The target is a DUF967 domain protein from leotiomyceta.

Target sequence: MSPKVYSARHQGSTSHDVATGPIPSPPTDLEAVKADGDSFTFDQFTVDDAWTLGNLLRQRLTQFAHEKPTLVSIALANSQQVVFQCAVGSGTAPDNEVWVARKRRTVLRFGCSTWLMHCKFKGDEEVFRAKYGMDAAMAAGYAIHGGAVPIRVRGVEGVVAVVVVSGLKQHEDHGVIVETVKGYWQEI

Starting antibody Fv, numbered sequentially along each chain: VH: QVQLQESGPGLVKPSETLSVTCTVSGGSVSLRGYGWGWIRQPPGKGLEWIGSIDYSRSTNYNPSLKSRVTISVDTSKNQFSLKLSSVTAADTAVYYCARGFGFYSGSDSLKLKYTFYHWGQGTLVTVSS VL: DIQMTQSPSTLSASVGDSVTITCRASQSVDDALAWYQQKPGKAPKLLIYKADDLVSGVPSRFSGSGSGTEFTLTISSLQPDDFATYYCQQQYSYPLTFGQGTKLEIK

In silico complex, binder last:
Amino acid sequence: MSPKVYSARHQGSTSHDVATGPIPSPPTDLEAVKADGDSFTFDQFTVDDAWTLGNLLRQRLTQFAHEKPTLVSIALANSQQVVFQCAVGSGTAPDNEVWVARKRRTVLRFGCSTWLMHCKFKGDEEVFRAKYGMDAAMAAGYAIHGGAVPIRVRGVEGVVAVVVVSGLKQHEDHGVIVETVKGYWQEI
Amino acid sequence: QVQLQESGPGLVKPSETLSVTCTVSGGSVSLRGYGWGWIRQPPGKGLEWIGSIDYSRSTNYNPSLKSRVTISVDTSKNQFSLKLSSVTAADTAVYYCARGFGFYSGSDSLKLKYTFYHWGQGTLVTVSS
Amino acid sequence: DIQMTQSPSTLSASVGDSVTITCRASQSVDDALAWYQQKPGKAPKLLIYKADDLVSGVPSRFSGSGSGTEFTLTISSLQPDDFATYYCQQQYSYPLTFGQGTKLEIK
Repeated sequence: MSPKVYSARHQGSTSHDVATGPIPSPPTDLEAVKADGDSFTFDQFTVDDAWTLGNLLRQRLTQFAHEKPTLVSIALANSQQVVFQCAVGSGTAPDNEVWVARKRRTVLRFGCSTWLMHCKFKGDEEVFRAKYGMDAAMAAGYAIHGGAVPIRVRGVEGVVAVVVVSGLKQHEDHGVIVETVKGYWQEI
Repeated sequence: QVQLQESGPGLVKPSETLSVTCTVSGGSVSLRGYGWGWIRQPPGKGLEWIGSIDYSRSTNYNPSLKSRVTISVDTSKNQFSLKLSSVTAADTAVYYCARGFGFYSGSDSLKLKYTFYHWGQGTLVTVSS
Repeated sequence: DIQMTQSPSTLSASVGDSVTITCRASQSVDDALAWYQQKPGKAPKLLIYKADDLVSGVPSRFSGSGSGTEFTLTISSLQPDDFATYYCQQQYSYPLTFGQGTKLEIK
């Protein structure tokens, strides 16, 4: 069965629809997570698409910035080149980039969102570590905390890019990505 | 910014149909992950949920009112509306529209639930002869 | 239907006090519980959802706790702006139900 494919909106699309208020929570049931937004397949994903997605995420996250600064990062999967990154609000620290790297590494290894991984293991990092034969030092390079989502492109095998949000609660970090993609790209 | 504004008749005669419309600006009534609710508050009393309609058009009504309640969406006007038939003096209340954002509870990951964050200012509807 | 019972119905306190309002559900609502603040003539304002998630912009002196059937709203170091009526609401199952309200008055 072919995945749902997302395309950039044409005429009539507007950034005026950036949501306000709390971020809708993602599901926790594994099949529901896959249906809601574990990964997104686009018809194309260029540097311009990454710029658009990153700015929409920045706009959505700005309302929280006074209390909880965040980091948005979009990197290509094959080269790991960062094609968008910004701090949203004052008060982020280098540790935020460590979290971004841990989340990205998980997506690149497992091909699914960190939220799906969280739900799969019910947040139990010891079960996660044991299943994949990791010692504690190896496991510390990964995160099963929501906020990183693979981007795929129709007709291309594998993950093309990884979108990361870090700084809110993990279900919010994941949920904002899902909301933003579904709000500004259309299913074809 | 999402804003909600109720509009209604102010006065409705007993046995007639109460009709209130919520006009939504700064956001779509069809936006995924959101639901739209009607809540009322009789003067000096507490809050009562009347019913909701979500982005997928699923409706739920308070059983105490369900034979009398209809909630509908007009996407072309970006509005959702409440109709309450066969009203009595007991239906006198401030009527609020609200937008809820979706979430899943910790133990029930299959049913999307909604918490009301955006509220209109309310409109008083009095049922009187 | 799930009944929501708040206690106390009325609470008198002074600026600087800490207060706790309790909400009990007649059956489990998991963590699907919200707290609202309402001032006279105004719409309710969401403070807390999912039992303990504080809404952005709400002062950190507000906190929620609980799961299942027992929930609390705590306001530490009361400010003049906090004197209002508070409602809990379960969002676990239809019909959605509110508690009867707790009026927090200045002593």

All structures and outcomes here are computed predictions, and none has been checked by experiment.

## Variant 1: heavy 99

Heavy R99->N, in CDR-H3, is predicted to impair binding severely relative to the starting design, which serves as the template until a variant betters it. The arginine only grazes target T20, yet with asparagine the antibody has no reliable placement on the target. So faint a contact does not explain the loss. The long, charged side chain may instead support the shape of CDR-H3, and it stays.

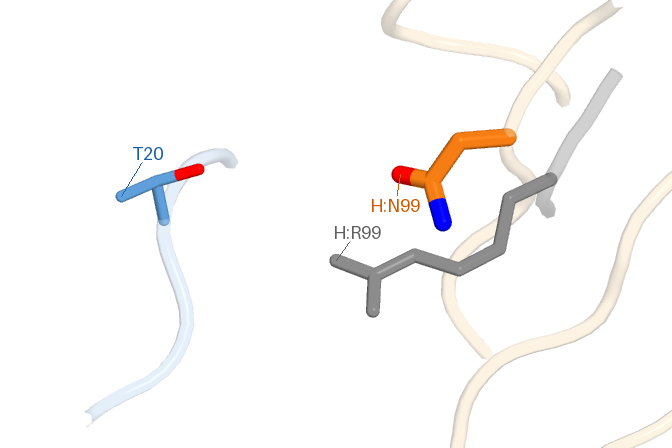
Heavy R99->N near target T20, with the old side chain in gray, the new one in orange and target residues in blue. These views use one predicted model apiece and draw its polar contacts as dashes; only those that persist from model to model count as bonds in the text.

## Variant 2: heavy 110

With heavy L110->K, in CDR-H3, predicted binding is stronger. The leucine lies against target D29, a poor pairing of hydrocarbon with carboxylate. Lysine makes no persistent target contact in this variant, so the gain cannot be assigned to a salt bridge, although a positive charge plausibly suits this acidic neighborhood better. This variant becomes the template.

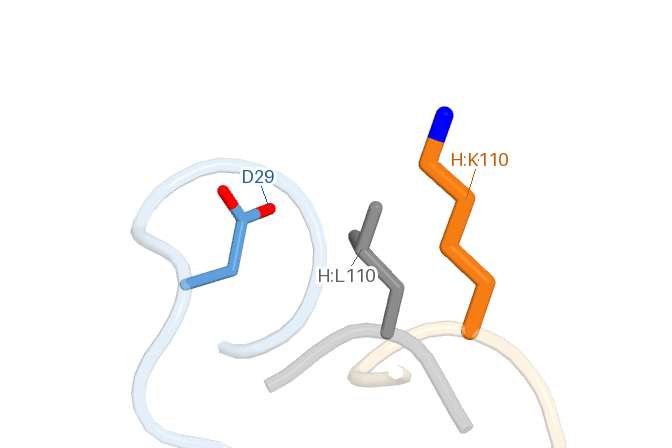
Heavy L110->K beside target D29.

## Variant 3: light 50

Light K50->T, in CDR-L2, is predicted to impair binding. The lysine brushes target S25, and the threonine just reaches target K169. The larger differences lie nearby: light D53 comes close to the like charge of target E172, light S56 stops packing against target F64, and the light G57 backbone loses its hydrogen bond to target E67. The lysine may offset the neighboring acids and help seat the loop, and the template keeps it.

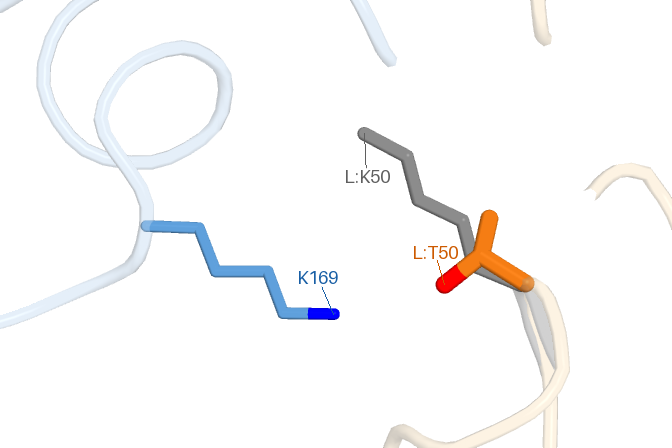
Light K50->T near target K169, with the old binder laid onto the new pose.

## Variant 4: heavy 106

Heavy G106->Y, in CDR-H3, leaves predicted binding essentially unchanged. Neither residue keeps up a contact with the target. There appears to be room for a large ring here but nothing for it to engage, and the glycine stays.

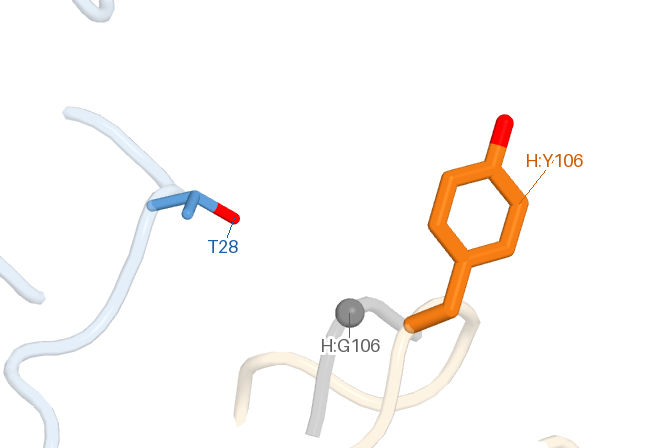
Heavy G106->Y, shown with target T28.

## Variant 5: heavy 33

Predicted binding is much stronger with heavy G33->L, in CDR-H1. Glycine hardly reaches target P24, whereas leucine packs against both P24 and target E179. The likely benefit is that a branched, nonpolar side chain fills space between the target's proline-rich loop and the helix carrying E179. Despite its charged tip, a glutamate has a hydrocarbon stem that can support such packing. The leucine joins the template.

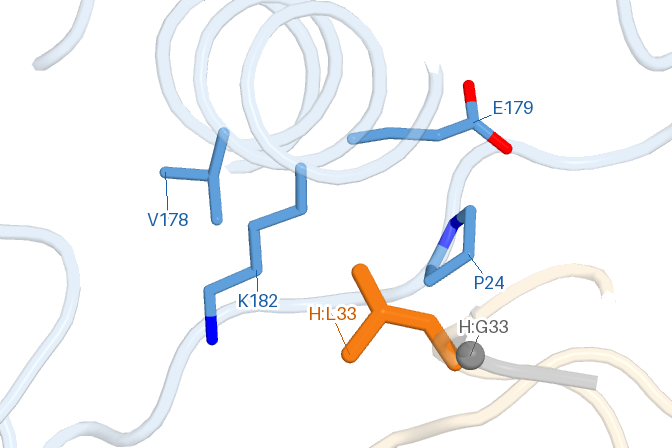
Heavy G33->L among target P24, V178, E179 and K182.

## Variant 6: heavy 35

Heavy G35->S, in CDR-H1, gives weaker predicted binding. Neither glycine nor serine has a lasting target contact, and the only new packing is between heavy L31 and target A19. That may signal a small shift of the loop, but the contacts do not explain the decline. The template keeps glycine at this step.

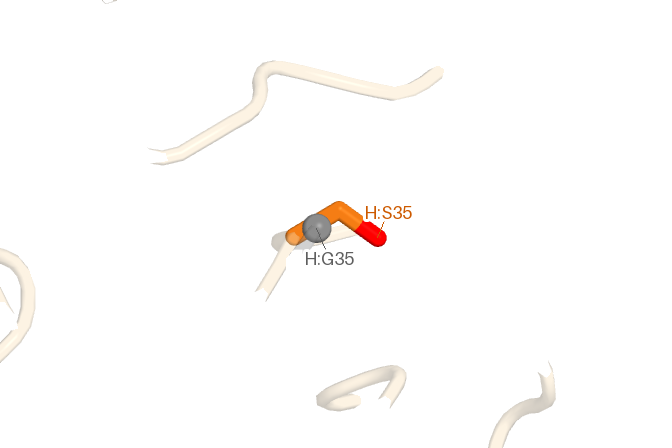
Heavy G35->S, with no target residue close enough to be drawn.

## Variant 7: heavy 32, 101 and 117, light 50

Together, heavy R32->Y, F101->L and Y117->H and light K50->Q are predicted to impair binding greatly. In the template, heavy R32 packs on target K182 and hydrogen bonds to the backbone of target K182 and W185. In CDR-H3, heavy F101 rests on target P22 and heavy Y117 on target G21 and P22, while light K50 makes no stable contact. The variant has no dependable pose. Altering both aromatic partners of P22 is a plausible cause, but this variant cannot separate the four changes, and none is kept.

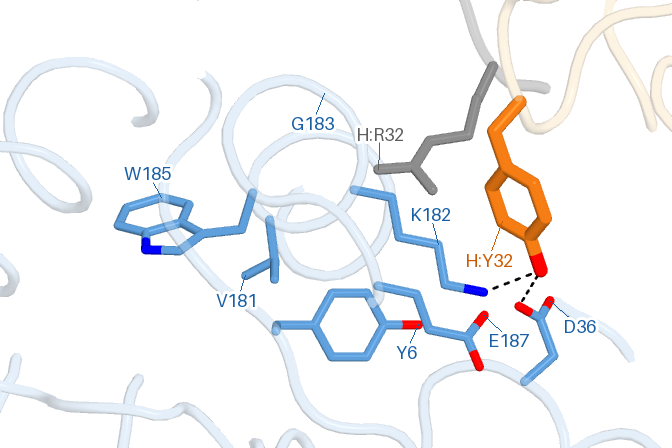
Heavy R32->Y, shown with target residues including V181, K182, W185 and E187.

## Variant 8: heavy 34

Heavy Y34->N, in CDR-H1, makes predicted binding far weaker. The tyrosine packs against target P24 and E179 and hydrogen bonds to target R60 and E179. With asparagine, no credible complex emerges. An amide can form hydrogen bonds too, but it probably cannot reach the same partners and offers no ring to lay against proline. The tyrosine is retained.

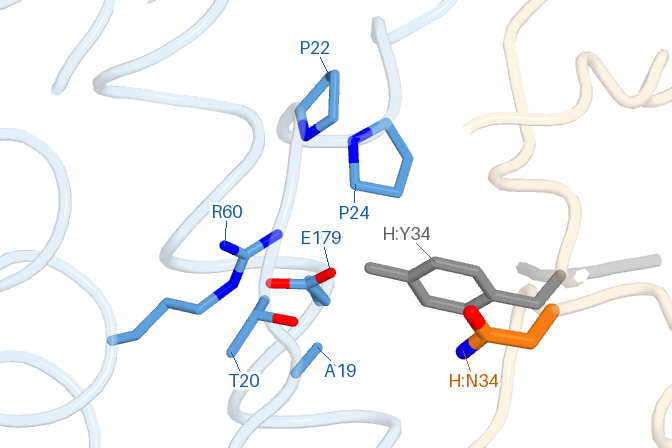
Heavy Y34->N, shown with target residues including P22, P24, R60 and E179.

## Variant 9: heavy 101

On its own, heavy F101->L is predicted to impair binding sharply. The phenylalanine's packing on target P22 gives way to an uncertain pose. Leucine is also hydrophobic, which suggests that the site needs the size or flat face of an aromatic ring, a common partner for proline. This change would be enough to account for variant 7, so that result says little about its other three changes. The template keeps F101.

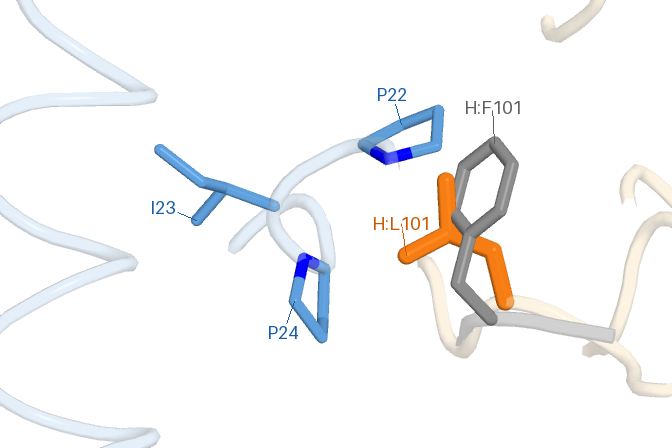
Heavy F101->L beside target P22, I23 and P24.

## Variant 10: heavy 33, 58 and 112, light 94

Predicted binding is much weaker when heavy L33->Y, S58->K and L112->K are combined with light Y94->K. Of the original residues, only heavy L33 consistently touches the target, at P24 and E179. The others sit in CDR-H2, CDR-H3 and CDR-L3, respectively. The variant cannot be placed with confidence. Tyrosine may be too bulky for the space leucine fills, or the new lysines may disturb the antibody's loops, but no change is isolated. The template stands.

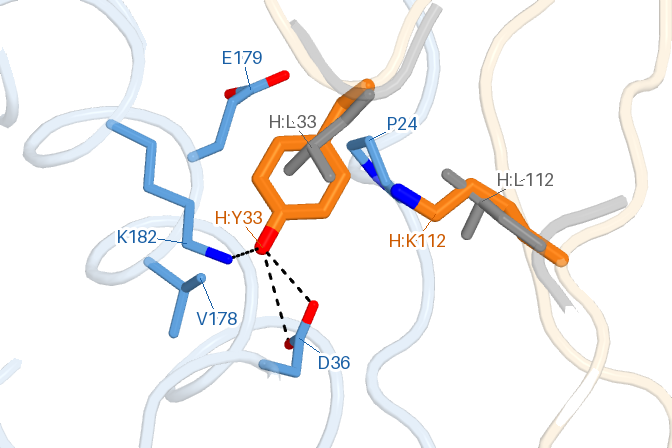
Heavy L33->Y and L112->K, shown with target P24, D36, V178, E179 and K182.

## Variant 11: heavy 109, light 50, 53 and 56

Heavy S109->T with light K50->Y, D53->L and S56->G is predicted to impair binding heavily. In the template, heavy S109 packs on target D29 and light K50 has no regular partner. Light D53 forms a salt bridge with target K169, and light S56 lies against target F64 and hydrogen bonds to target E67. No convincing pose remains after the changes. Leucine cannot make that salt bridge and glycine has no hydroxyl, so lost polar pairing by CDR-L2 is a reasonable, untested explanation. All four changes are dropped.

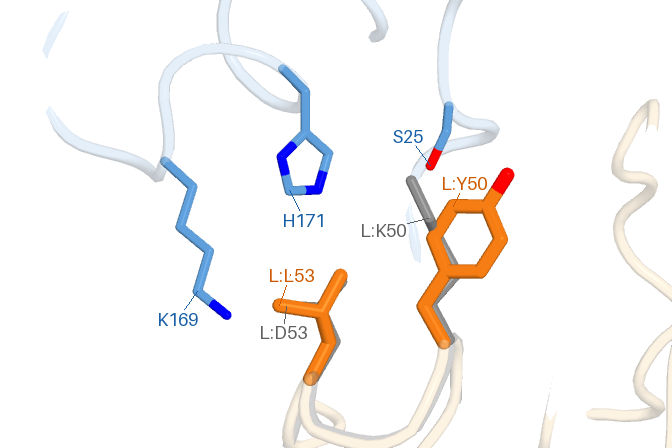
Light D53->L and K50->Y near target S25, K169 and H171, with the variant laid onto the template's pose.

## Variant 12: heavy 32

Heavy R32->K, in CDR-H1, is predicted to improve binding. Lysine gives up the arginine's hydrogen bonds to the backbone of target K182 and W185, keeps the packing on K182 and forms a salt bridge with target E187. Heavy L33 now packs on K182 as well. The slimmer side chain may fit better beside the target's lysine while bringing its charge to an acid. The template now carries K32.

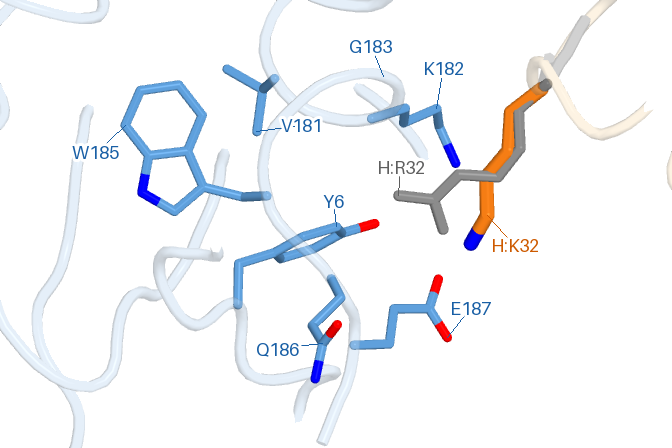
Heavy R32->K, shown with target residues including K182, W185 and E187.

## Variant 13: heavy 102

With heavy G102->R, in CDR-H3, predicted binding is weaker. Arginine preserves the glycine's backbone-to-backbone hydrogen bond with target S25, and adds further bonding to that backbone, packing on target P24 and a salt bridge with target D36. Elsewhere, heavy L31 meets target K182 and light S56 bonds to the backbone of target Q63. However, heavy K32 loses its contacts with target K182 and E187, and heavy Y34 its hydrogen bond to target R60. In this template, the local gains seem to be outweighed by disturbance of CDR-H1, and the change is not adopted.

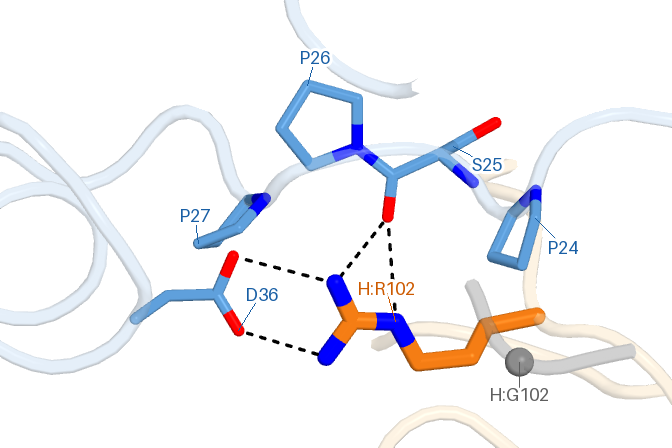
Heavy G102->R among target P24, S25, P26, P27 and D36.

## Variant 14: heavy 109

Predicted binding is about the same with heavy S109->G, in CDR-H3. Serine packs on target D29, whereas glycine only skims target P27 and A32. Heavy F103 gains packing on target S25, and heavy K32 loses its salt bridge to target E187. These shifts may cancel, or the contacts involved may matter little. The serine stays.

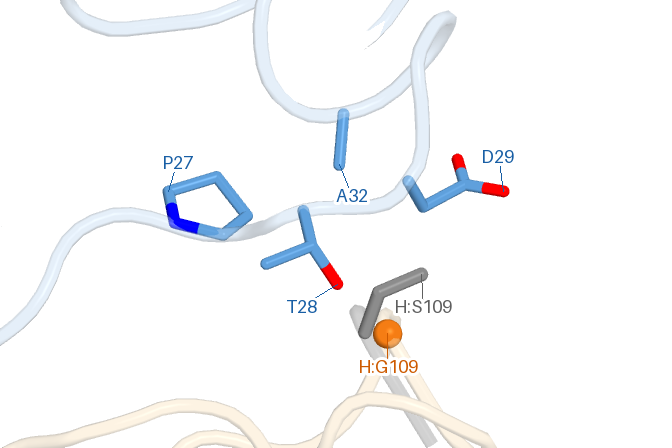
Heavy S109->G near target P27, T28, D29 and A32.

## Variant 15: heavy 35, 58, 102 and 112

The combination of heavy G35->S, S58->K, G102->R and L112->K is predicted to improve binding. Positions 35, 58 and 112 have no sustained target contact before or after. Heavy R102 again keeps the backbone pairing with target S25, adds further bonding to that backbone and forms a salt bridge with target D36. Heavy Y104 gains packing on S25, and the heavy S109 backbone now hydrogen bonds to the backbone of target T28 and D29. Heavy K32 loses its bridge to target E187, and packing is lost between heavy L33 and target K182 and between heavy F101 and target P24.

G35->S and G102->R each weaken predicted binding when made alone, and both lysines appear in variant 10, so context evidently matters. Together the changes may let CDR-H3 follow the target loop more closely while, unlike in variant 13, heavy Y34 keeps its bond to target R60. No single change can take the credit, and all four enter the template.

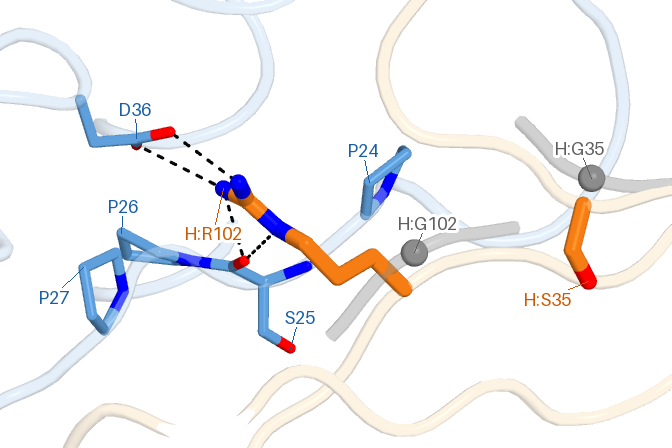
Heavy G102->R and G35->S, shown with target P24, S25, P26, P27 and D36.

## Variant 16: heavy 104

Heavy Y104->W, in CDR-H3, is predicted to impair binding. Tyrosine packs along target S25, P26 and P27. Tryptophan keeps the proline contacts and trades the S25 packing for a hydrogen bond to its backbone. Heavy F101 regains target P24, but heavy S109 loses its backbone bonds to target T28 and D29 and its packing on D29, and heavy R102 approaches the like charge of target K182. The larger ring probably displaces CDR-H3, and the tyrosine is kept.

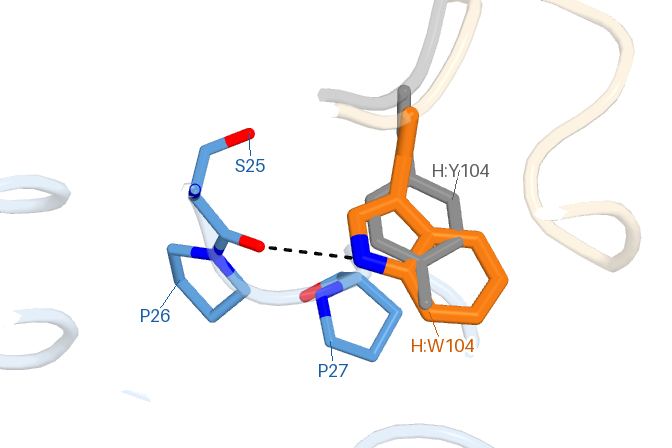
Heavy Y104->W against target S25, P26 and P27.

## The resulting design

The best design overall is variant 15, which carries heavy R32->K, G33->L, G35->S, S58->K, G102->R, L110->K and L112->K with the light chain unchanged. Its predicted binding is much stronger than that of the starting design, and its interface is modelled with confidence.

Final sequence: VH: QVQLQESGPGLVKPSETLSVTCTVSGGSVSLKLYSWGWIRQPPGKGLEWIGSIDYSRKTNYNPSLKSRVTISVDTSKNQFSLKLSSVTAADTAVYYCARGFRFYSGSDSKKKKYTFYHWGQGTLVTVSS VL: DIQMTQSPSTLSASVGDSVTITCRASQSVDDALAWYQQKPGKAPKLLIYKADDLVSGVPSRFSGSGSGTEFTLTISSLQPDDFATYYCQQQYSYPLTFGQGTKLEIK

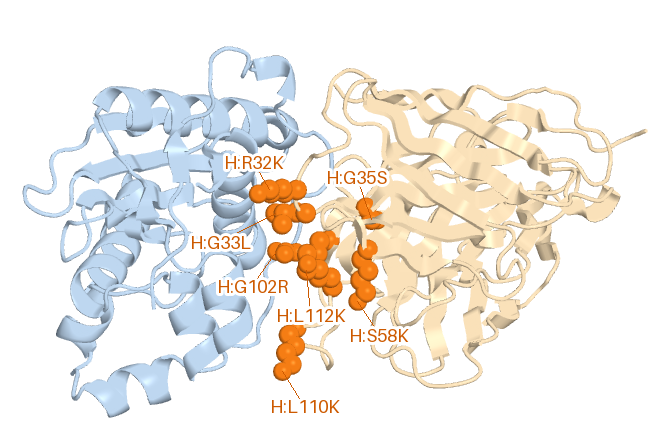
The whole final complex, with the target in pale blue, the binder in pale orange and the side chains that differ from the start as orange spheres.

## What the predictions favor

The predictions favor a binder that follows the target's proline-rich loop from T20 to D29 and also reaches the helix bearing E179 and K182. Aromatic rings suit the prolines: heavy F101 and Y117 on target P22, heavy Y34 on P24, and heavy Y104 on P26 and P27. Y34 also supplies hydrogen bonds to target R60 and E179, and leucine at heavy 33, packed against P24 and E179, gives the largest predicted gain.

Around this core, lysine is preferred at heavy 32, against target K182, and at heavy 110, which packs on target D29 in the final design. Arginine at heavy 102 pairs with target D36 but is favored only alongside the changes made with it. Backbone hydrogen bonds from heavy 102 and 109 hold target S25, T28 and D29, and heavy H118 bonds to target T20. The light chain contributes an acid at 53 for target K169, and S56 and G57 for the patch at target F64 and E67, though these are not tested singly.

The predictions argue against replacing the rings at heavy 34 and 101 with smaller nonaromatic side chains, enlarging heavy Y104 to tryptophan, or exchanging heavy R99 and light K50 for short neutral residues, even though those two scarcely touch the target.